# Tuning a minibinder against a cyclic nucleotide-binding domain protein

The target, a cyclic nucleotide-binding domain-containing protein from Paraburkholderia sp.: SEVVRIAEFGPGDYICFQGDPRSPLVLVISGQLRTSTLSEDGRENPGRVINPGQSGGEPPILDDSTSRRNIVAAKTSTVVLFSRSHAGQVLNEPDVSRAKPRAGHSA

The starting design, a 76-residue minibinder: SDKKIKEIKKIAKQVVKDFKENRKNKDEDDETIKSFKIAVGQLIKILAEEFGIDPKDYKKLLEEFSKYVEEIMKKR

Here is the predicted structure of the unmutated complex.
């Protein structure tokens, strides 16, 4: 349930920053996103455009993946964020933390 | 394999259920439902490609899932 979120972003909003760990997979429902990279001279160089029905972000990566690019909303956009960090449970593994025999924990 | 296809379908079903639950108290227009359907199809394609599933197999999965989404969203 908390693996998938629906969110809205306005023009110029960053969905993720180059260098961020735990990048989500981003699916565009409406609007438009674009990628960019920061070069050594401090300029942001545009990458590709991401339109409705397309995806951006890092491919399925288990842990501590680092974003290679910024993802920025070019206009008002509604997206689905598919989180894969820390969970590790979405594609490959059972819910180990929840399945343990440990009854509640109140501390 | 067929197990990987079942897992993708299970994930996509969960996404559809979460979306419907998230939007239950809001009027859903046809454009939003259409866009969501396309986005979930893209999710299926991405997961299938990551698992190395033959394009012929996930194309069929996309068609079956499209009918499933219509079924679920039609039950308003």
């Amino acid at each position: 349930s908390e693996v998938v979120r629906i969110a809205e972003f306005g023009p110029g909003d960053y969905i993720c920053f180059q260098g961020d760990p735990r990048s989500p997979l981003v699916l565009v429902i409406s609007g438009q996103l674009r990628t960019s990279t920061l070069s050594e001279d401090g300029r942001e160089n545009p990458g590709r455009v991401i339109n409705p029905g397309q995806s951006g972000g890092e491919p399925p990566i288990l842990d501590d993946s680092t974003s290679r690019r910024n993802i920025v909303a070019a206009k008002t956009s509604t997206v689905v964020l598919f989180s894969r960090s820390h969970a590790g449970q979405v594609l490959n593994e059972p819910d180990v933390s929840r399945a343990k025999p440990r009854a509640g924990h109140s501390a | 394999s067929d197990k990987k296809i079942k897992e993708i379908k299970k994930i996509a079903k969960q996404v559809v259920k979460d979306f419907k639950e998230n939007r239950k108290n809001k009027d859903e227009d046809d454009e939003t439902i259409k866009s969501f359907k396309i986005a979930v199809g893209q999710l299926i394609k991405i997961l299938a490609e990551e698992f190395g599933i033959d394009p012929k197999d996930y194309k069929k999965l996309l068609e079956e899932f499209s009918k499933y989404v219509e079924e679920i969203m039609k039950k308003r």

The site was a largely hydrophobic surface on the target, including strand residues Val4, Ile6, Leu25, Leu27, Ile29 and Phe82, with Val90 and Leu91 on a neighbouring helix. The binder lay against it with its first two helices. All structures and outcomes here were computed rather than measured, and real binding may differ.

## 1. D29S

The binder's Asp29 sat in a loop, with no lasting target contact. Variant D29S, scored against the target, showed essentially no change in predicted affinity. Serine made no steady contact either, and the starting design was kept.

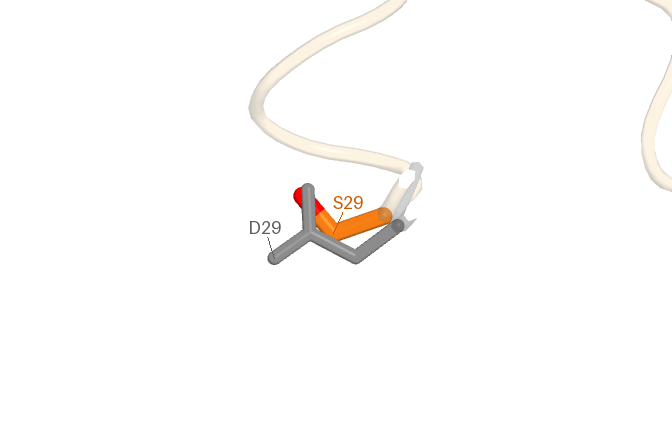
D29S, with the old side chain in gray and the new in orange; target residues, blue in these close-ups, are too distant to appear. In every panel, a dashed line is a polar contact in that particular model; the text goes by what most predictions agree on, which may be fewer bonds.

## 2. L47P

Leu47, in the binder's second helix, had no consistent contact with the target. When L47P was applied, predicted binding went down sharply. The variant could not be placed reliably, probably because proline lacks the backbone NH a helix relies on. It was dropped.

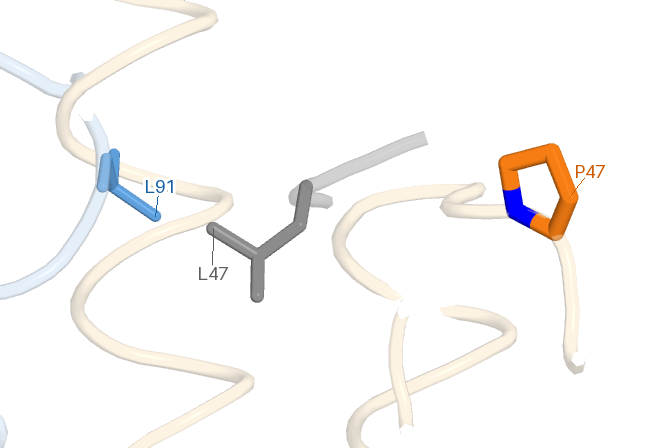
L47P on the earlier design's pose, with target Leu91.

## 3. L43N

One turn earlier, the binder's Leu43 packed against target Leu27. The L43N variant's predicted affinity decreased steeply. No convincing pose emerged, suggesting that a small polar amide was a poor partner for this greasy surface. Leucine stayed.

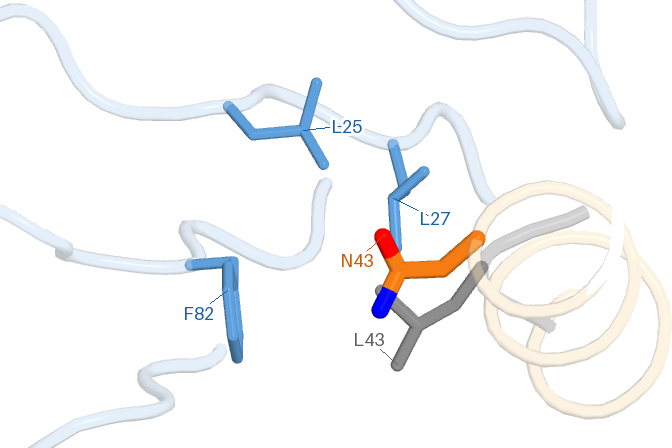
L43N on the earlier design's pose, with target Leu25, Leu27 and Phe82.

## 4. L43Y

Here the same leucine, resting on target Leu27, became tyrosine. L43Y was expected to lower affinity for the target. Its placement was uncertain; the rigid ring and its hydroxyl may have fitted poorly. The replacement was set aside.

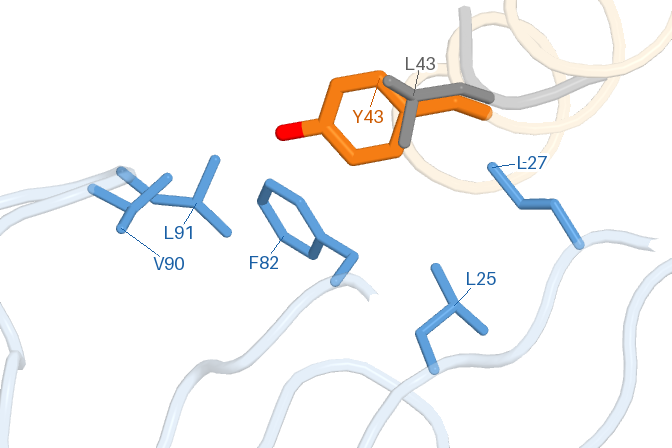
L43Y on the earlier design's pose, with target Leu25, Leu27, Phe82, Val90 and Leu91.

## 5. F36H

Phe36, in the binder's second helix, only grazed target Ile29. Once F36H was made, the modelled interaction was undermined, and no dependable pose remained. So light a contact does not explain the loss, though the ring may have supported the binder's own fold. Phenylalanine stayed.

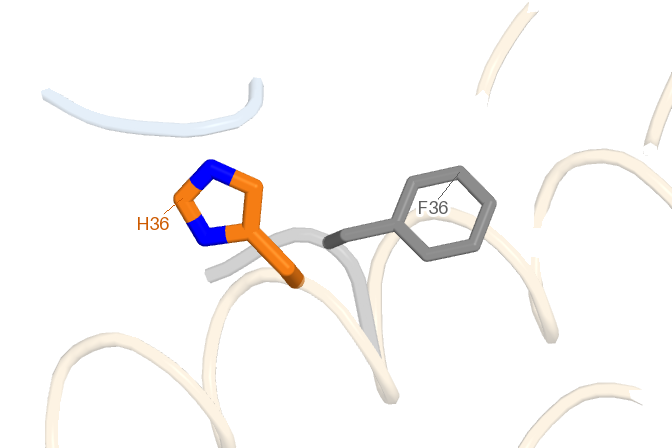
F36H, with no target residue near enough to draw.

## 6. S35T

Next door, the binder's Ser35 touched target Ile29 and hydrogen-bonded to its backbone. Scored against the target, variant S35T showed a loss in predicted affinity and an unresolved pose. Threonine keeps the hydroxyl, but its extra methyl may have crowded the spot or strained the helix. Serine was retained.

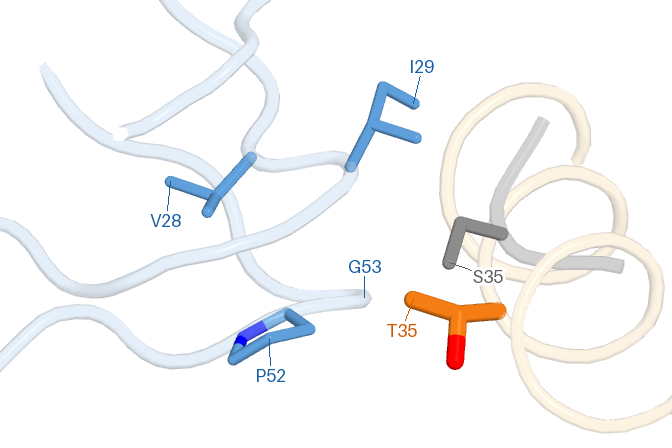
S35T with target Val28, Ile29, Pro52 and Gly53.

## 7. L43K

The binder's Leu43, the partner of target Leu27, was changed to lysine. With L43K applied, computed binding fell a long way. There was no trustworthy pose, plausibly because burying a charge among hydrophobic residues is costly. The starting design remained the best so far.

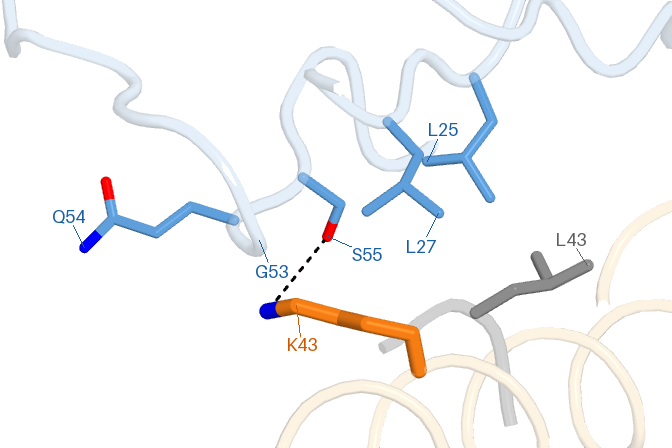
L43K with target Leu25, Leu27, Gly53, Gln54 and Ser55.

## 8. E50Y

Further along the second helix, the binder's Glu50 leaned on target Pro60. The E50Y variant's predicted affinity decreased. Its position on the target was unclear, leaving no contacts to explain why, and it was discarded.

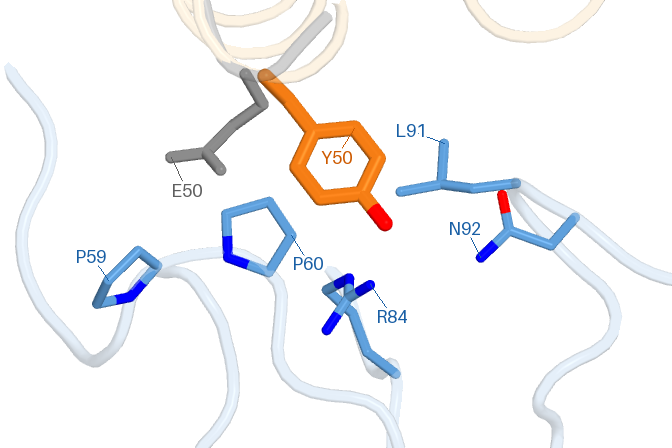
E50Y on the earlier design's pose, with target Pro59, Pro60, Arg84, Leu91 and Asn92.

## 9. V15I

In the binder's first helix, Val15 packed against target Val4. V15I was expected to leave affinity about intact. Isoleucine kept that contact, and binder Ala39 settled against target Gly53. The extra carbon seemed tolerated without adding much, so valine stayed.

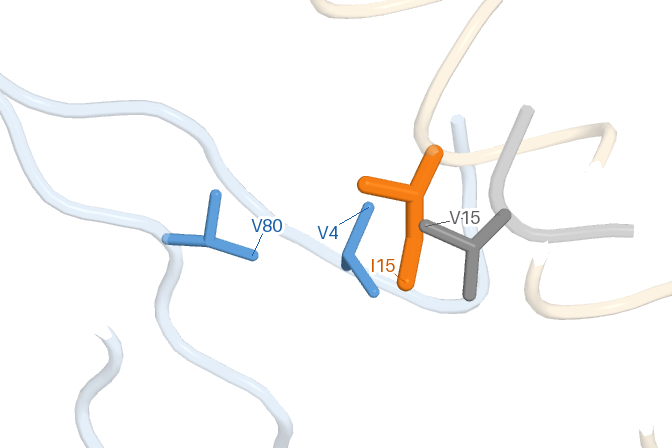
V15I with target Val4 and Val80.

## 10. E7F

Glu7, early in the binder's first helix, merely brushed target Leu91. Once E7F was made, the predicted interaction was greatly strengthened.

The new ring packed against target Phe82, Ala87, Val90 and Leu91. The pose also shifted, bringing binder Ile11 onto target Val3 and Val4, and binder Gln14 onto Val4. Phenylalanine probably filled a hydrophobic hollow that a charged glutamate could not use. This became the best design so far and the base for what followed.

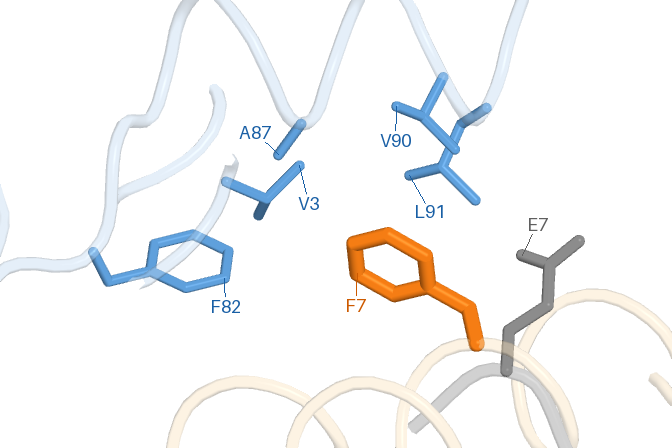
E7F, with the old binder laid onto the new pose, beside target Val3, Phe82, Ala87, Val90 and Leu91.

## 11. D18L

The binder's Asp18, also in the first helix, rested on target Ile6. Variant D18L, scored against the target, gave no real change in predicted affinity. Leucine spread across target Val4, Arg5 and Ile6, while binder Asn22 and Ala39 gained contacts. However, binder Ile11 lost target Val4 and binder Ile46 lost target Ile61. These shifts may have cancelled out, and Asp18 stayed.

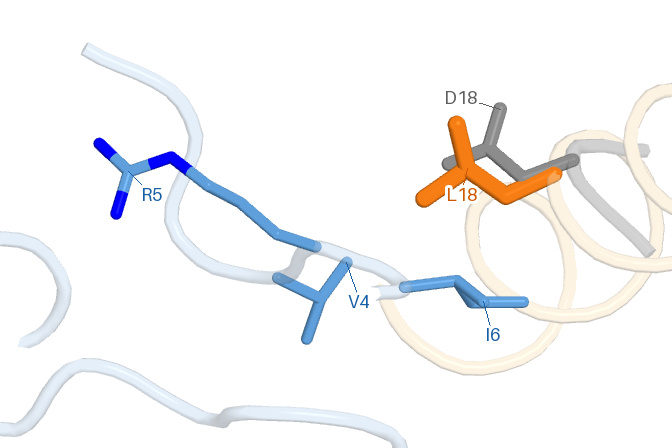
D18L with target Val4, Arg5 and Ile6.

## 12. E50Y

In the design carrying Phe7, the binder's Glu50 touched target Pro60 and Leu62. When E50Y was applied here, predicted binding stayed roughly flat. Tyrosine kept only Leu62, and binder Phe7 lost target Phe82. Perhaps the firmer interface absorbed a replacement that the starting design could not, but it was not adopted.

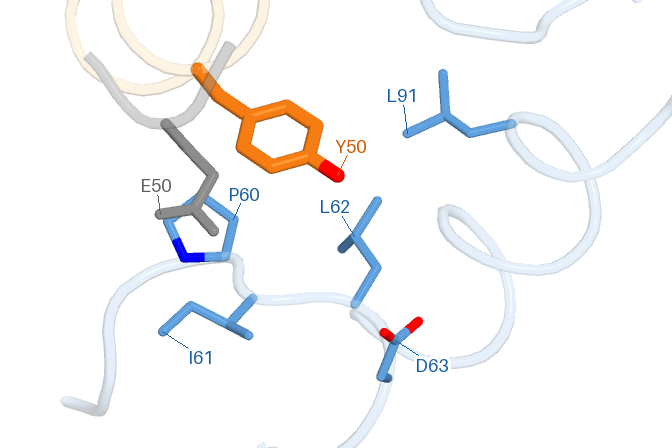
E50Y with target Pro60, Ile61, Leu62, Asp63 and Leu91.

## 13. A39F

Ala39, in the binder's second helix, just reached target Leu27, Val28 and Gly53. The A39F variant's computed affinity decreased dramatically. No credible pose was found, most likely because the ring was too large for the gap. It was rejected.

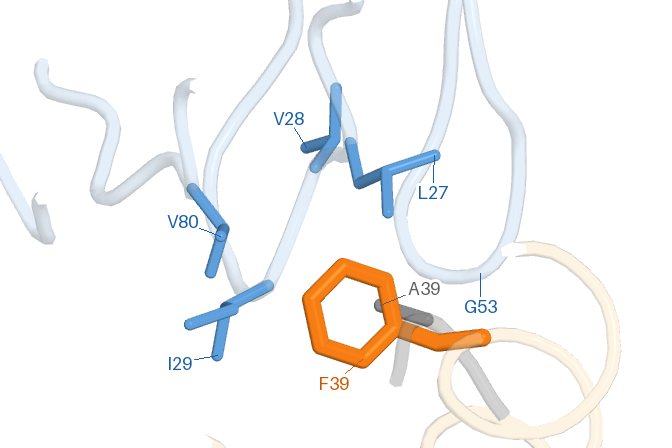
A39F with target Leu27, Val28, Ile29, Gly53 and Val80.

## 14. A39V

The same alanine, skimming target Leu27, Val28 and Gly53, was changed to valine. A39V was expected to raise affinity for the target. Valine packed against target Leu27, Gly53 and Val80, although binder Ile46 lost target Ile61. The space apparently had room for two more methyl groups but not a ring. Val39 joined Phe7 in the best design so far.

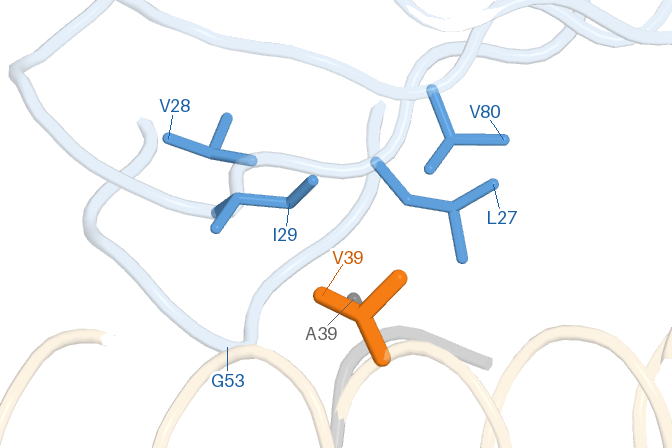
A39V with target Leu27, Val28, Ile29, Gly53 and Val80.

## 15. N22R

Late in the binder's first helix, Asn22 made only glancing contact with target Ile6. Once N22R was made, the modelled interaction was strengthened. Arginine lay against target Glu8, formed a salt bridge with it and hydrogen-bonded to target Thr78, while binder Leu43 lost target Phe82. Its length and positive charge likely let it reach polar partners at the rim of the site. Arg22 was carried forward.

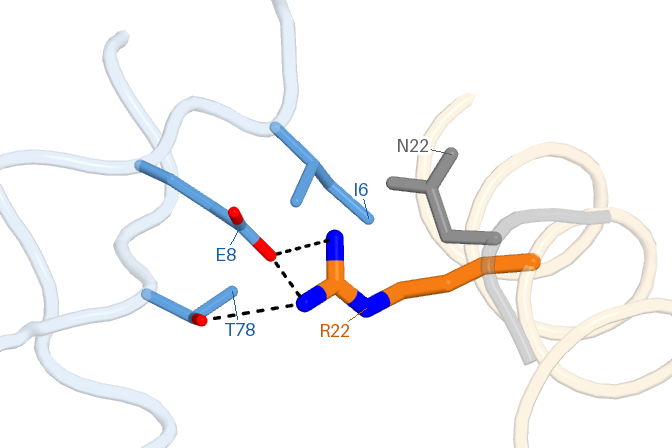
N22R with target Ile6, Glu8 and Thr78.

## 16. L43Q

The binder's Leu43 still packed against target Leu27. Scored against the target, variant L43Q showed a large loss in predicted affinity, with no reliable pose. Glutamine is close to leucine in size, so polarity was the likelier problem, in line with asparagine and lysine. Leucine stayed.

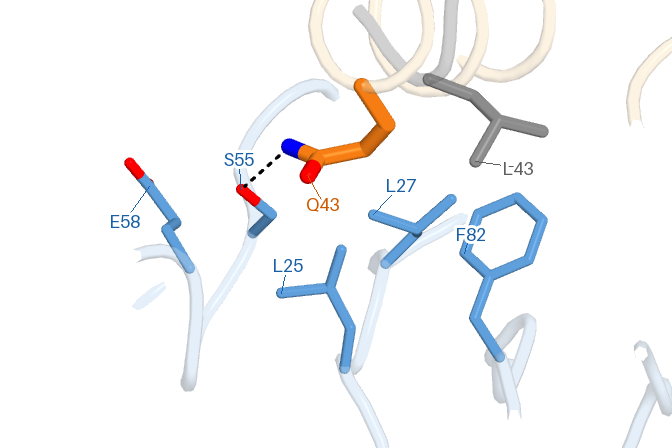
L43Q with target Leu25, Leu27, Ser55, Glu58 and Phe82.

## 17. L47K

By now, the binder's Leu47 lay against target Phe82. With L47K applied, predicted binding went down heavily. Lysine still touched Phe82 and formed a salt bridge with target Glu2, and binder Phe7 and Leu43 picked up contacts. But Phe7 lost target Phe82, and binder Lys3 lost its packing and backbone hydrogen bond with target Leu91. The new ion pair probably could not pay for disturbing this hydrophobic cluster, and Leu47 was kept.

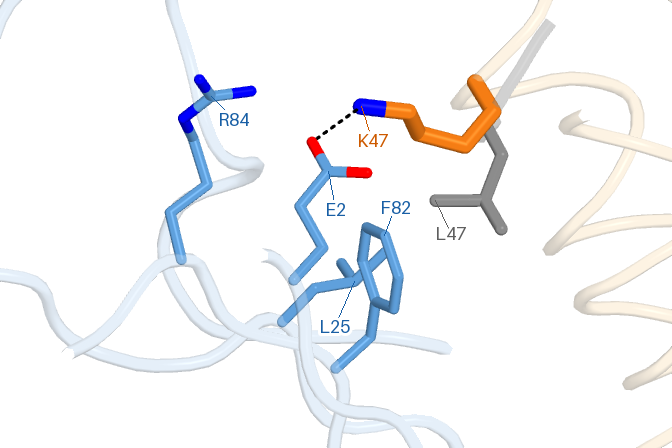
L47K with target Glu2, Leu25, Phe82 and Arg84.

## 18. L43F

The binder's Leu43, on target Leu27, was swapped for phenylalanine. The L43F variant's predicted affinity decreased. The ring touched target Leu27 and Phe82, and binder Glu50 and Phe51 reached target Leu62. Meanwhile binder Val39 lost target Val80, and Glu50 left target Pro59. Like tyrosine, phenylalanine did less harm than the polar, non-aromatic replacements, but its bulk may have unseated its neighbours. It was not kept.

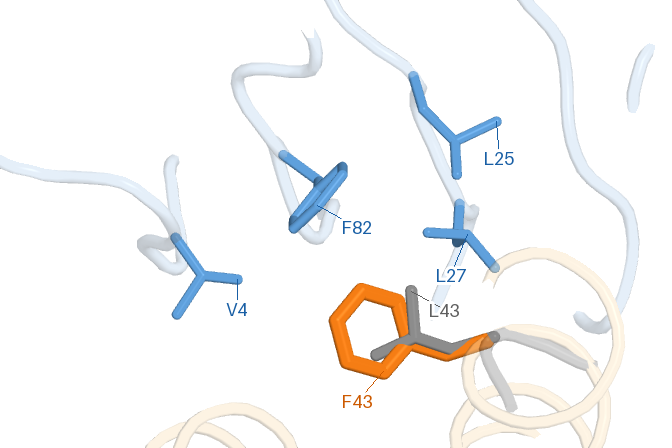
L43F with target Val4, Leu25, Leu27 and Phe82.

## 19. Q14G

Gln14, midway along the binder's first helix, packed against target Val4. Q14G was expected to lower affinity severely. Glycine made no lasting contact, and the pose moved. Binder Val15, Arg22 and Gln42 found new contacts, but binder Lys3 let go of target Leu91 and binder Phe7 of target Phe82. Glycine probably both removed useful packing and loosened the helix. Glutamine stayed.

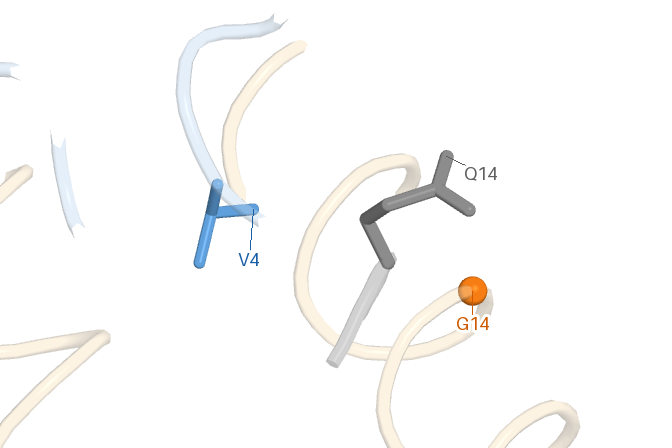
Q14G with target Val4.

## What this target wants

The best design overall combined E7F, A39V and N22R. Its predicted binding was far better than the starting design's, and its interface was modelled with confidence.

The final sequence: SDKKIKFIKKIAKQVVKDFKERRKNKDEDDETIKSFKIVVGQLIKILAEEFGIDPKDYKKLLEEFSKYVEEIMKKR

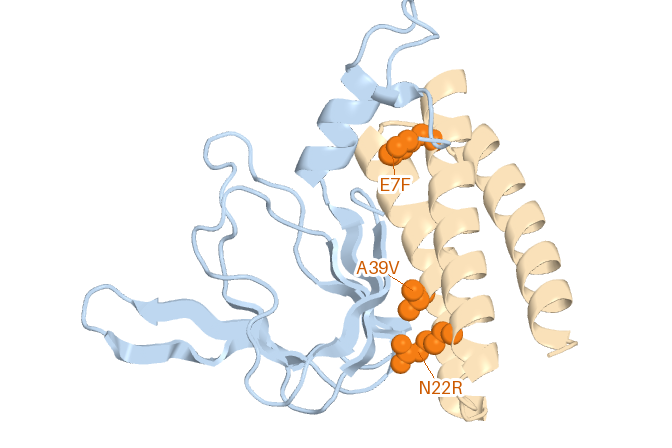
The final complex, with the target in pale blue, the binder in pale orange and the side chains that differ from the start as orange spheres.

The predictions favored a hydrophobic interface with carefully sized side chains. Binder position 7 did best with an aromatic ring against target Phe82, Ala87, Val90 and Leu91. Position 39 suited a small branched residue, valine, against target Leu27, Ile29, Gly53 and Val80. Leucine beat every alternative tried at position 43, over target Leu27, and at position 47, over target Phe82.

Around these, the models favored keeping binder Gln14 on target Val4, Ser35 near target Pro52 and Phe36 on target Ile29. Charge paid off at the rim, where a long, basic side chain at binder position 22 reached target Glu8 and Thr78. In the final model, binder Lys26 also paired with target Glu8, and binder Glu50 with target Arg84.

The predictions argued against polar or charged residues at binder positions 43 and 47, rings at 39 and 43, and proline or glycine at the helical positions where they were tried. Extra hydrophobic bulk at 15, 18 or 50 brought no predicted gain. New contacts appeared to help only when the surrounding packing largely survived.